# Tuning a nanobody against a bacterial Fic family protein

The target is a bacterial Fic family protein, or possibly one domain of it: MNDQPWSHLITLNSVVDMHRESIARFGGDPFPEPVPGCVESSLGAAWNAELYAAKPGSVPGLCFAGCLLFYLIRNHCFVDGNKRAAWAASMEVLRTLGLTVHASDHEAEEFCLDVITGRASVHTGIDVCLWLAPRLLGLPDRR

The binder is a nanobody with this starting sequence: DVQLVESGGGLVQPGGSLRLSCAASESISRYLTMAWYRQGPGEQRELVAVIVGESYTLYADSVKGRFTISRDNAKNMVYLLMSNLRPEDTAVYYCNRSPDAPWGQGTQVTVSS

Predicted complex (target, then binder):
Amino acid sequence: MNDQPWSHLITLNSVVDMHRESIARFGGDPFPEPVPGCVESSLGAAWNAELYAAKPGSVPGLCFAGCLLFYLIRNHCFVDGNKRAAWAASMEVLRTLGLTVHASDHEAEEFCLDVITGRASVHTGIDVCLWLAPRLLGLPDRR
Amino acid sequence: DVQLVESGGGLVQPGGSLRLSCAASESISRYLTMAWYRQGPGEQRELVAVIVGESYTLYADSVKGRFTISRDNAKNMVYLLMSNLRPEDTAVYYCNRSPDAPWGQGTQVTVSS
Repeated sequence: MNDQPWSHLITLNSVVDMHRESIARFGGDPFPEPVPGCVESSLGAAWNAELYAAKPGSVPGLCFAGCLLFYLIRNHCFVDGNKRAAWAASMEVLRTLGLTVHASDHEAEEFCLDVITGRASVHTGIDVCLWLAPRLLGLPDRR
Repeated sequence: DVQLVESGGGLVQPGGSLRLSCAASESISRYLTMAWYRQGPGEQRELVAVIVGESYTLYADSVKGRFTISRDNAKNMVYLLMSNLRPEDTAVYYCNRSPDAPWGQGTQVTVSS
């Protein structure tokens, strides 16, 4: 039964599939997964951050998207392709919310490097949300 | 593109308060985000506050608890209420809908005794 509180936004299997797709497309070691439960723990930690940040007027899931990017990168859940998997997972959460991020591939890669290093004041998952928020665009809806 | 005019800056003492205003030339209700940035002498422009939708706000750690961003879509205005100002808050302040959109001239805030 897939009844985790975040399952309407993204699932463990979706993150693993995105990683495998990224490796197939861009190369790297598709196996093994280095730490059992790492992706699930990252999802849980990001959801706890979402709940902690919740307040009237919140955009449900935005904090989760940013913190998921942060934890997937910092926890190093895959042998290769952590940045790309983390980015893809965060973008999938945002797409489910009807949002996209206006950033070039270069800007996205440089930002993910900043997450790894803690440069540019990226020290927490909230700092990722702060970077994402002004770059958010709404997806075209049915009208 | 929308034109943005920042105002409300000035010289204040440490611990003082200011309210910055951002007047838009056309409706801002269609922009999901509005934000305030600042640029100090010799520094890069940095994000200080963002408002997503009507009321979801995020702040840089350096201003959290002291600054409040708000927007009034009916008046096409974005505001930044700054309190307990410090010398480090000295900068030109800009509002914008995204970091890639055209910038206004900004408004100077100087915090000095």

The site centers on a target helix that carries C129, L130, A133, P134 and R135 and leads into a strand with L136 and L137. Flanking it are the target's K55 to V59 loop, with L62 nearby, and another loop bearing H102. The nanobody lays CDR1 against the strand and the end of the helix, CDR2 across the helix and the K55 loop, and CDR3 toward R135 and H102.

All structures and binding outcomes here come from a computational model, and none has been measured experimentally. Residues are numbered sequentially along each chain, without an antibody numbering scheme. Each trial applies one or two swaps to the running best, and they carry forward only if the variant ranks better.

1. What happens with S55->D and Y56->R in CDR2? Binder S55 grazes target G57, while Y56 rests against target K55, S58, V59 and L62. Predicted binding is weaker. The aspartate still only grazes G57, and the arginine lies along target G57 to P60, hydrogen bonding to the S58 backbone. Binder T57 also gains a backbone hydrogen bond with G57. These gains may not repay the loss of a ring that reaches the hydrophobic L62.

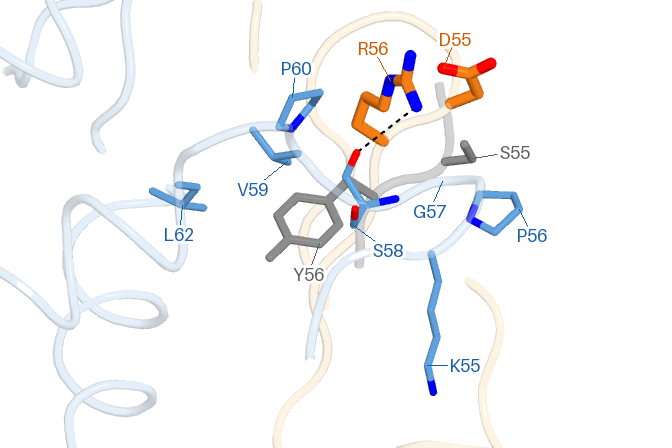
Y56->R and S55->D beside target K55 to P60 and L62, with old side chains in gray, new ones in orange and target residues in blue. Each close-up shows one of several predicted models, with close polar atoms joined by dashes; the text follows the consensus of the predictions, so the two can differ.

2. How does CDR3 respond to P99->L and D100->S? Binder P99 sits against target P134 and R135, and D100 hydrogen bonds to target H102. The variant ranks far worse. Leucine keeps only R135, serine hardly reaches H102, and binder T33 loses its contact with P134. Proline's rigid ring may help seat the loop on the end of the helix, though the paired swap leaves the blame uncertain.

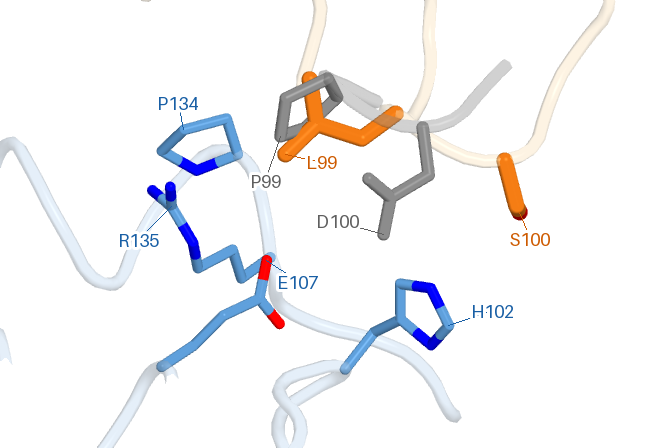
P99->L and D100->S with target H102, E107, P134 and R135.

3. What does D100->N do alone? It replaces the aspartate that hydrogen bonds to target H102 with a neutral residue of similar shape. Predicted binding is essentially unchanged, so the aspartate stays. Asparagine makes only glancing contact with target H102 and E107. Either the original bond is worth little, or its loss is offset by removing a negative charge near E107.

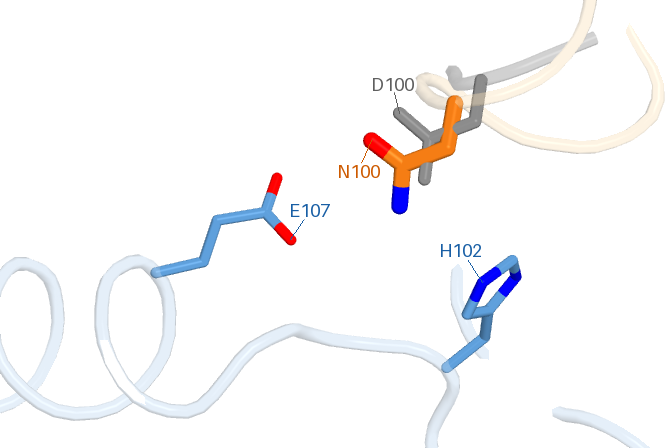
D100->N near target H102 and E107.

4. What does an extra carbon do in V52->I? Binder V52, in CDR2, leans on target V59. The swap is computed to be unfavorable. Isoleucine meets target A133 and gives up V59. This position lies between the target's loop and helix, where even a little extra bulk may change how CDR2 settles.

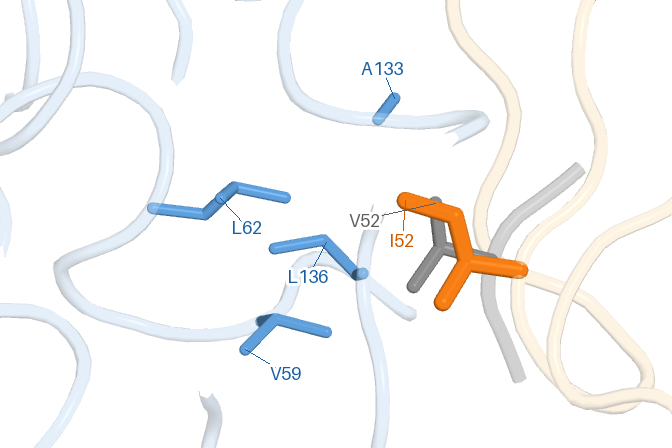
V52->I among target V59, L62, A133 and L136.

5. What about two prolines in CDR2, V52->P and L58->P? Binder V52 touches target V59, and L58 covers C129 and L130 on the target helix. Predicted binding is much weaker, and the model cannot place the nanobody reliably, so there are no new contacts to read. Proline restricts the backbone and lacks an amide hydrogen, so either swap could distort the strands supporting CDR2.

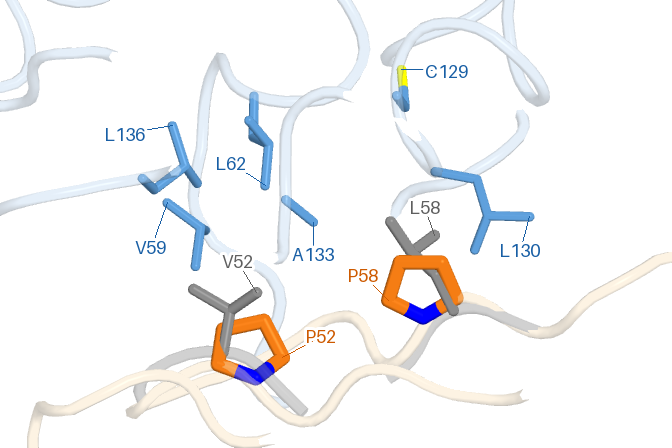
V52->P and L58->P laid onto the earlier design's pose, with target V59, L62, C129, L130, A133 and L136.

6. How does an aromatic ring fare in V52->F? The valine against target V59 is again the only residue changed. This design ranks far worse, with no dependable binding arrangement. Taken with the isoleucine result, this suggests that space at position 52 is limited. A larger hydrophobic side chain helps only where there is room to bury it.

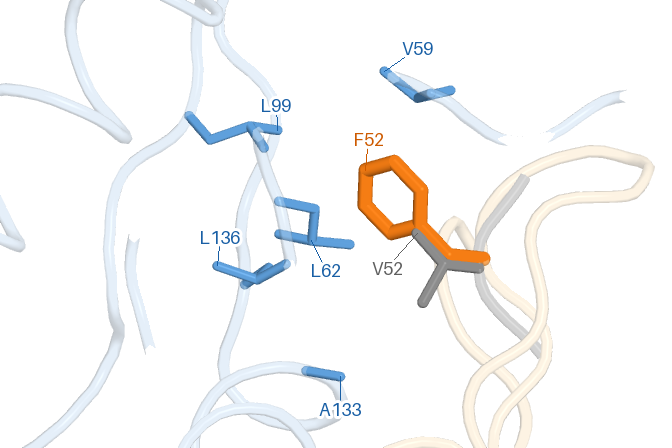
V52->F with target V59, L62, L99, A133 and L136.

7. What comes of pairing Y56->N with P99->Y? Binder Y56 contacts target K55, S58, V59 and L62, while P99 meets target P134 and R135. The pair is computed to be strongly unfavorable, and the binder's position becomes uncertain. Asparagine offers less packing surface in CDR2, and tyrosine adds bulk and backbone freedom in CDR3. Either could be responsible.

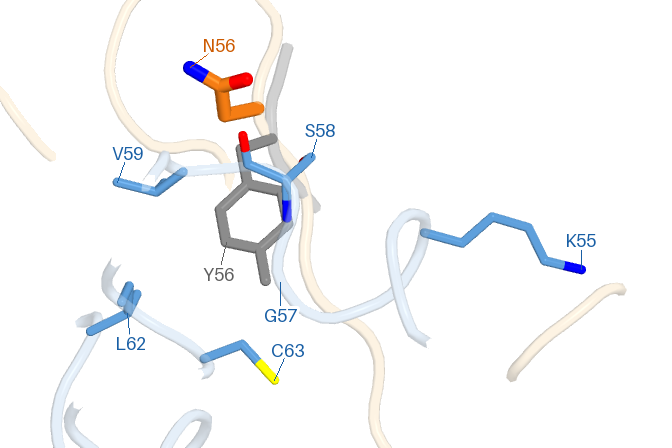
Y56->N beside target K55, G57, S58, V59 and L62.

8. How do Y56->L and S98->R work together? The tyrosine spans the target loop and L62, whereas binder S98 in CDR3 just brushes target P134. Predicted binding weakens. The arginine lies against target H102 and hydrogen bonds to it, but the leucine holds only target S58 and V59. As in the first trial, position 56 loses target K55 and L62, which may outweigh the added polar contact.

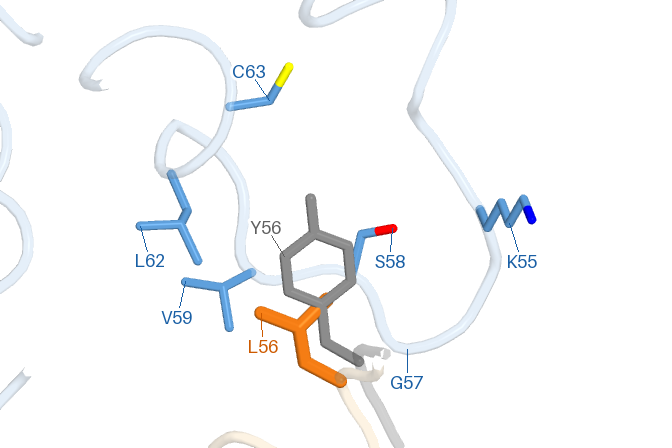
Y56->L beside target K55, G57, S58, V59 and L62.

9. What does Y56->H change? It puts a smaller ring where tyrosine touches target K55, S58, V59 and L62. Predicted binding is stronger, and this variant becomes the running best. Histidine lets go of K55 but keeps S58, V59 and L62, and it adds a hydrogen bond to the V59 backbone. Its likely advantage is that it supplies a polar bond while still reaching L62, a combination neither arginine nor leucine achieves.

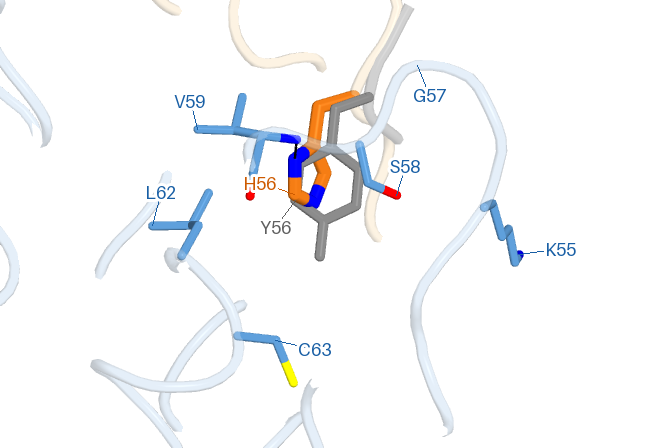
Y56->H beside target K55, G57, S58, V59 and L62.

10. What follows from trimming CDR1 with L32->V and T33->S? In the running best, binder L32 lies on target L136 and L137, while T33 contacts target A133 and P134 and hydrogen bonds to the P134 backbone. The design ranks better, and both swaps join H56 in the running best. Valine retains L136 and L137 and adds target L99, while serine bonds to the A133 backbone. Smaller side chains may let CDR1 sit more snugly, but neither swap can be credited separately.

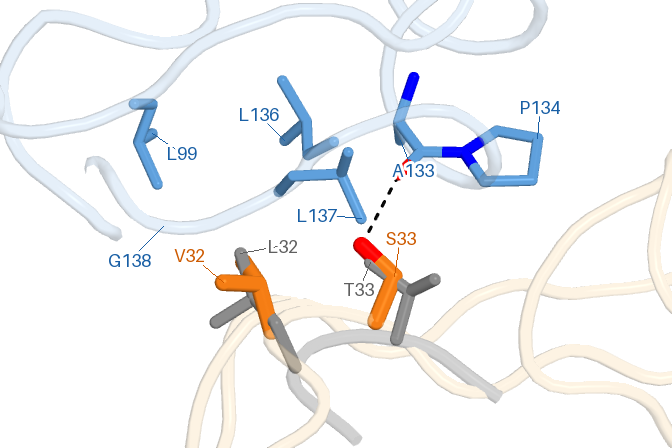
L32->V and T33->S with target L99, A133, P134, L136 and L137.

11. What if S33->V is combined with H56->Y? Binder S33 hydrogen bonds to the backbone of target A133, and H56 to that of target V59 while also touching S58 and L62. The result ranks far worse than the running best, with no trustworthy placement. Valine has no hydroxyl to make serine's bond, and tyrosine undoes an earlier gain, so both flanks of CDR1 and CDR2 contact may suffer.

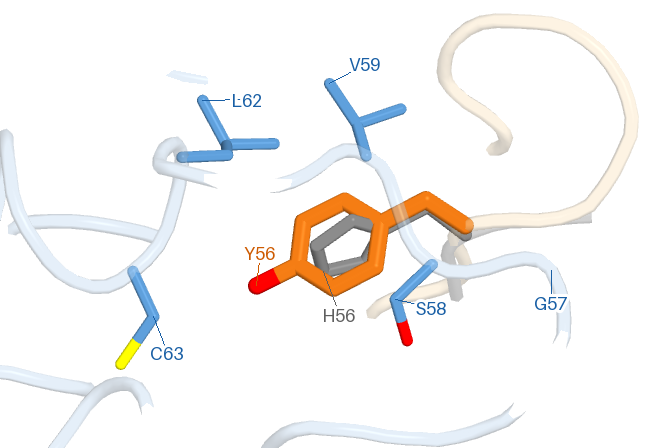
H56->Y with target G57, S58, V59, L62 and C63.

12. How does V52->F behave in the current running best? Binder V52 now nestles among target L62, A133 and L136. Predicted binding is again much weaker, and the model settles on no convincing complex. The same result in two backgrounds supports the idea of a hydrophobic recess too small for a phenyl ring.

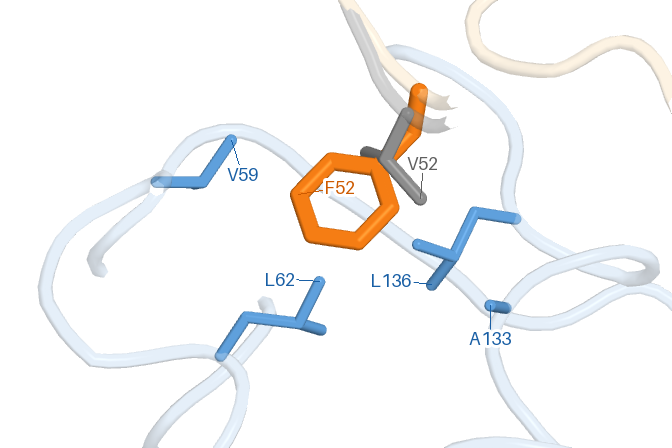
V52->F laid onto the earlier design's pose, with target V59, L62, A133 and L136.

13. What is the effect of V50->I and Y59->F in CDR2? Binder V50 presses on target A133 and P134, and Y59 skims target L130. Together the swaps are computed to be highly unfavorable. Both new residues keep the same partners, but binder V52 loses A133 and L136. The larger isoleucine might prop CDR2 away from the helix, although the missing tyrosine hydroxyl could also matter.

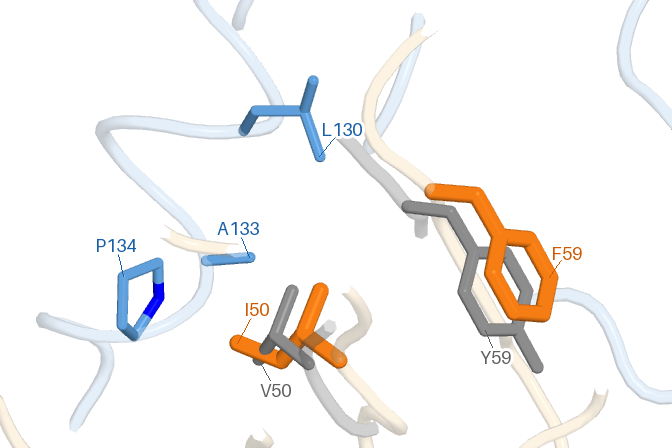
V50->I and Y59->F with target L130, A133 and P134.

14. Where does L58->Y lead? Binder L58 rests on the target helix at C129 and L130. The variant ranks far worse, and its docking is too uncertain to interpret. Tyrosine is longer, flatter and more polar than leucine, and probably fits this patch of helix poorly.

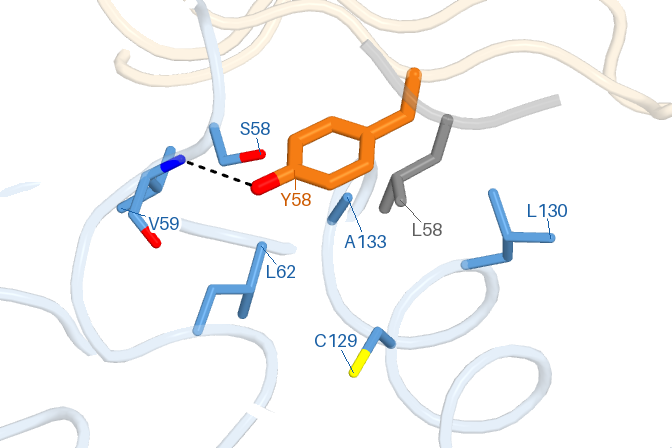
L58->Y with target S58, V59, L62, C129, L130 and A133.

15. How do Y59->E and D100->H play out? Binder Y59 has only slight contact with target L130. D100 touches and hydrogen bonds to target H102, but sits near target E107, another negative charge. Predicted binding strengthens, and both swaps enter the running best. H100 lies against H102 and hydrogen bonds to its backbone and to E107. E59 remains peripheral, while binder S55 gains contact with target G57 and binder T57 bonds to target K55. Turning a repulsion into a hydrogen bond is a plausible explanation, since merely removing the charge with asparagine made little difference earlier. The glutamate may contribute too.

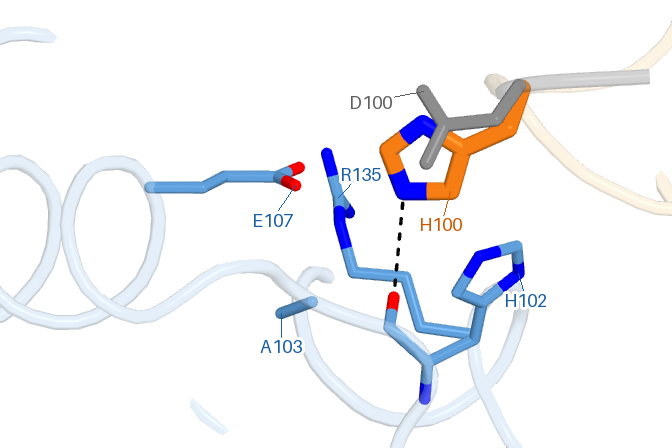
D100->H with target H102, A103, E107 and R135.

16. What do T57->I and E59->R do to CDR2? Binder T57 hydrogen bonds to target K55, and E59 grazes target L130. The ranking is about level, so neither swap is kept. Isoleucine has no consistent target partner, arginine puts a positive charge near K55, and binder V52 gains contact with target V59. The effects may cancel, or these positions may matter little. The contacts do not settle which.

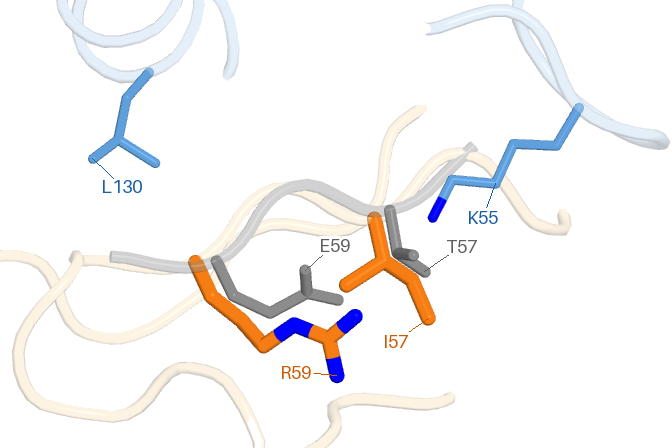
E59->R and T57->I with target K55 and L130.

The best design overall carries L32->V, T33->S, Y56->H, Y59->E and D100->H. It ranks far better than the start, and its interface is predicted with confidence.

Its sequence is: DVQLVESGGGLVQPGGSLRLSCAASESISRYVSMAWYRQGPGEQRELVAVIVGESHTLEADSVKGRFTISRDNAKNMVYLLMSNLRPEDTAVYYCNRSPHAPWGQGTQVTVSS

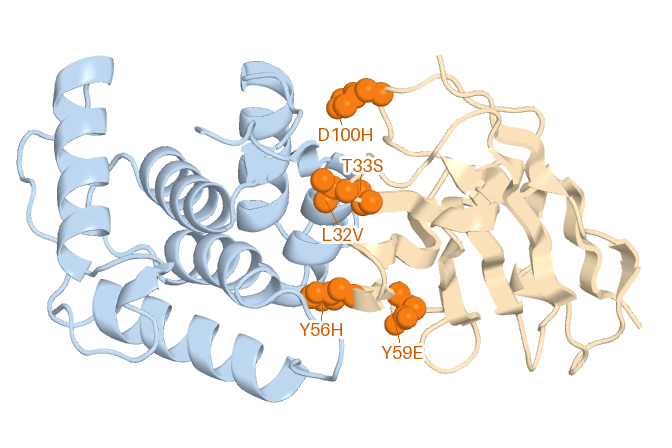
The whole final complex, with the target in pale blue, the binder in pale orange and side chains that differ from the start as orange spheres.

For this target, the predictions favor a core of compact hydrophobic side chains on the helix. Binder L47, from the framework, covers target L130 and P134. Binder V50 meets target A133 and P134, binder V52 fits among target L62, A133 and L136, and binder L58 lies on target C129 and L130. Binder P99 rests at the helix's end, and V32 extends the nonpolar contact to target L99, L136 and L137.

Around that core, they favor polar side chains that can reach the target's backbone: serine at binder position 33 for A133, histidine at 56 for V59, and histidine at 100 for H102, with a further bond to the E107 side chain. Of these, only H56 is supported by a swap made alone.

The clearest things to avoid are extra bulk at binder position 52 and tyrosine at 58. Paired swaps also argue, less directly, against enlarging V50, putting prolines in CDR2, replacing P99, or choosing a residue at 56 that loses touch with target L62.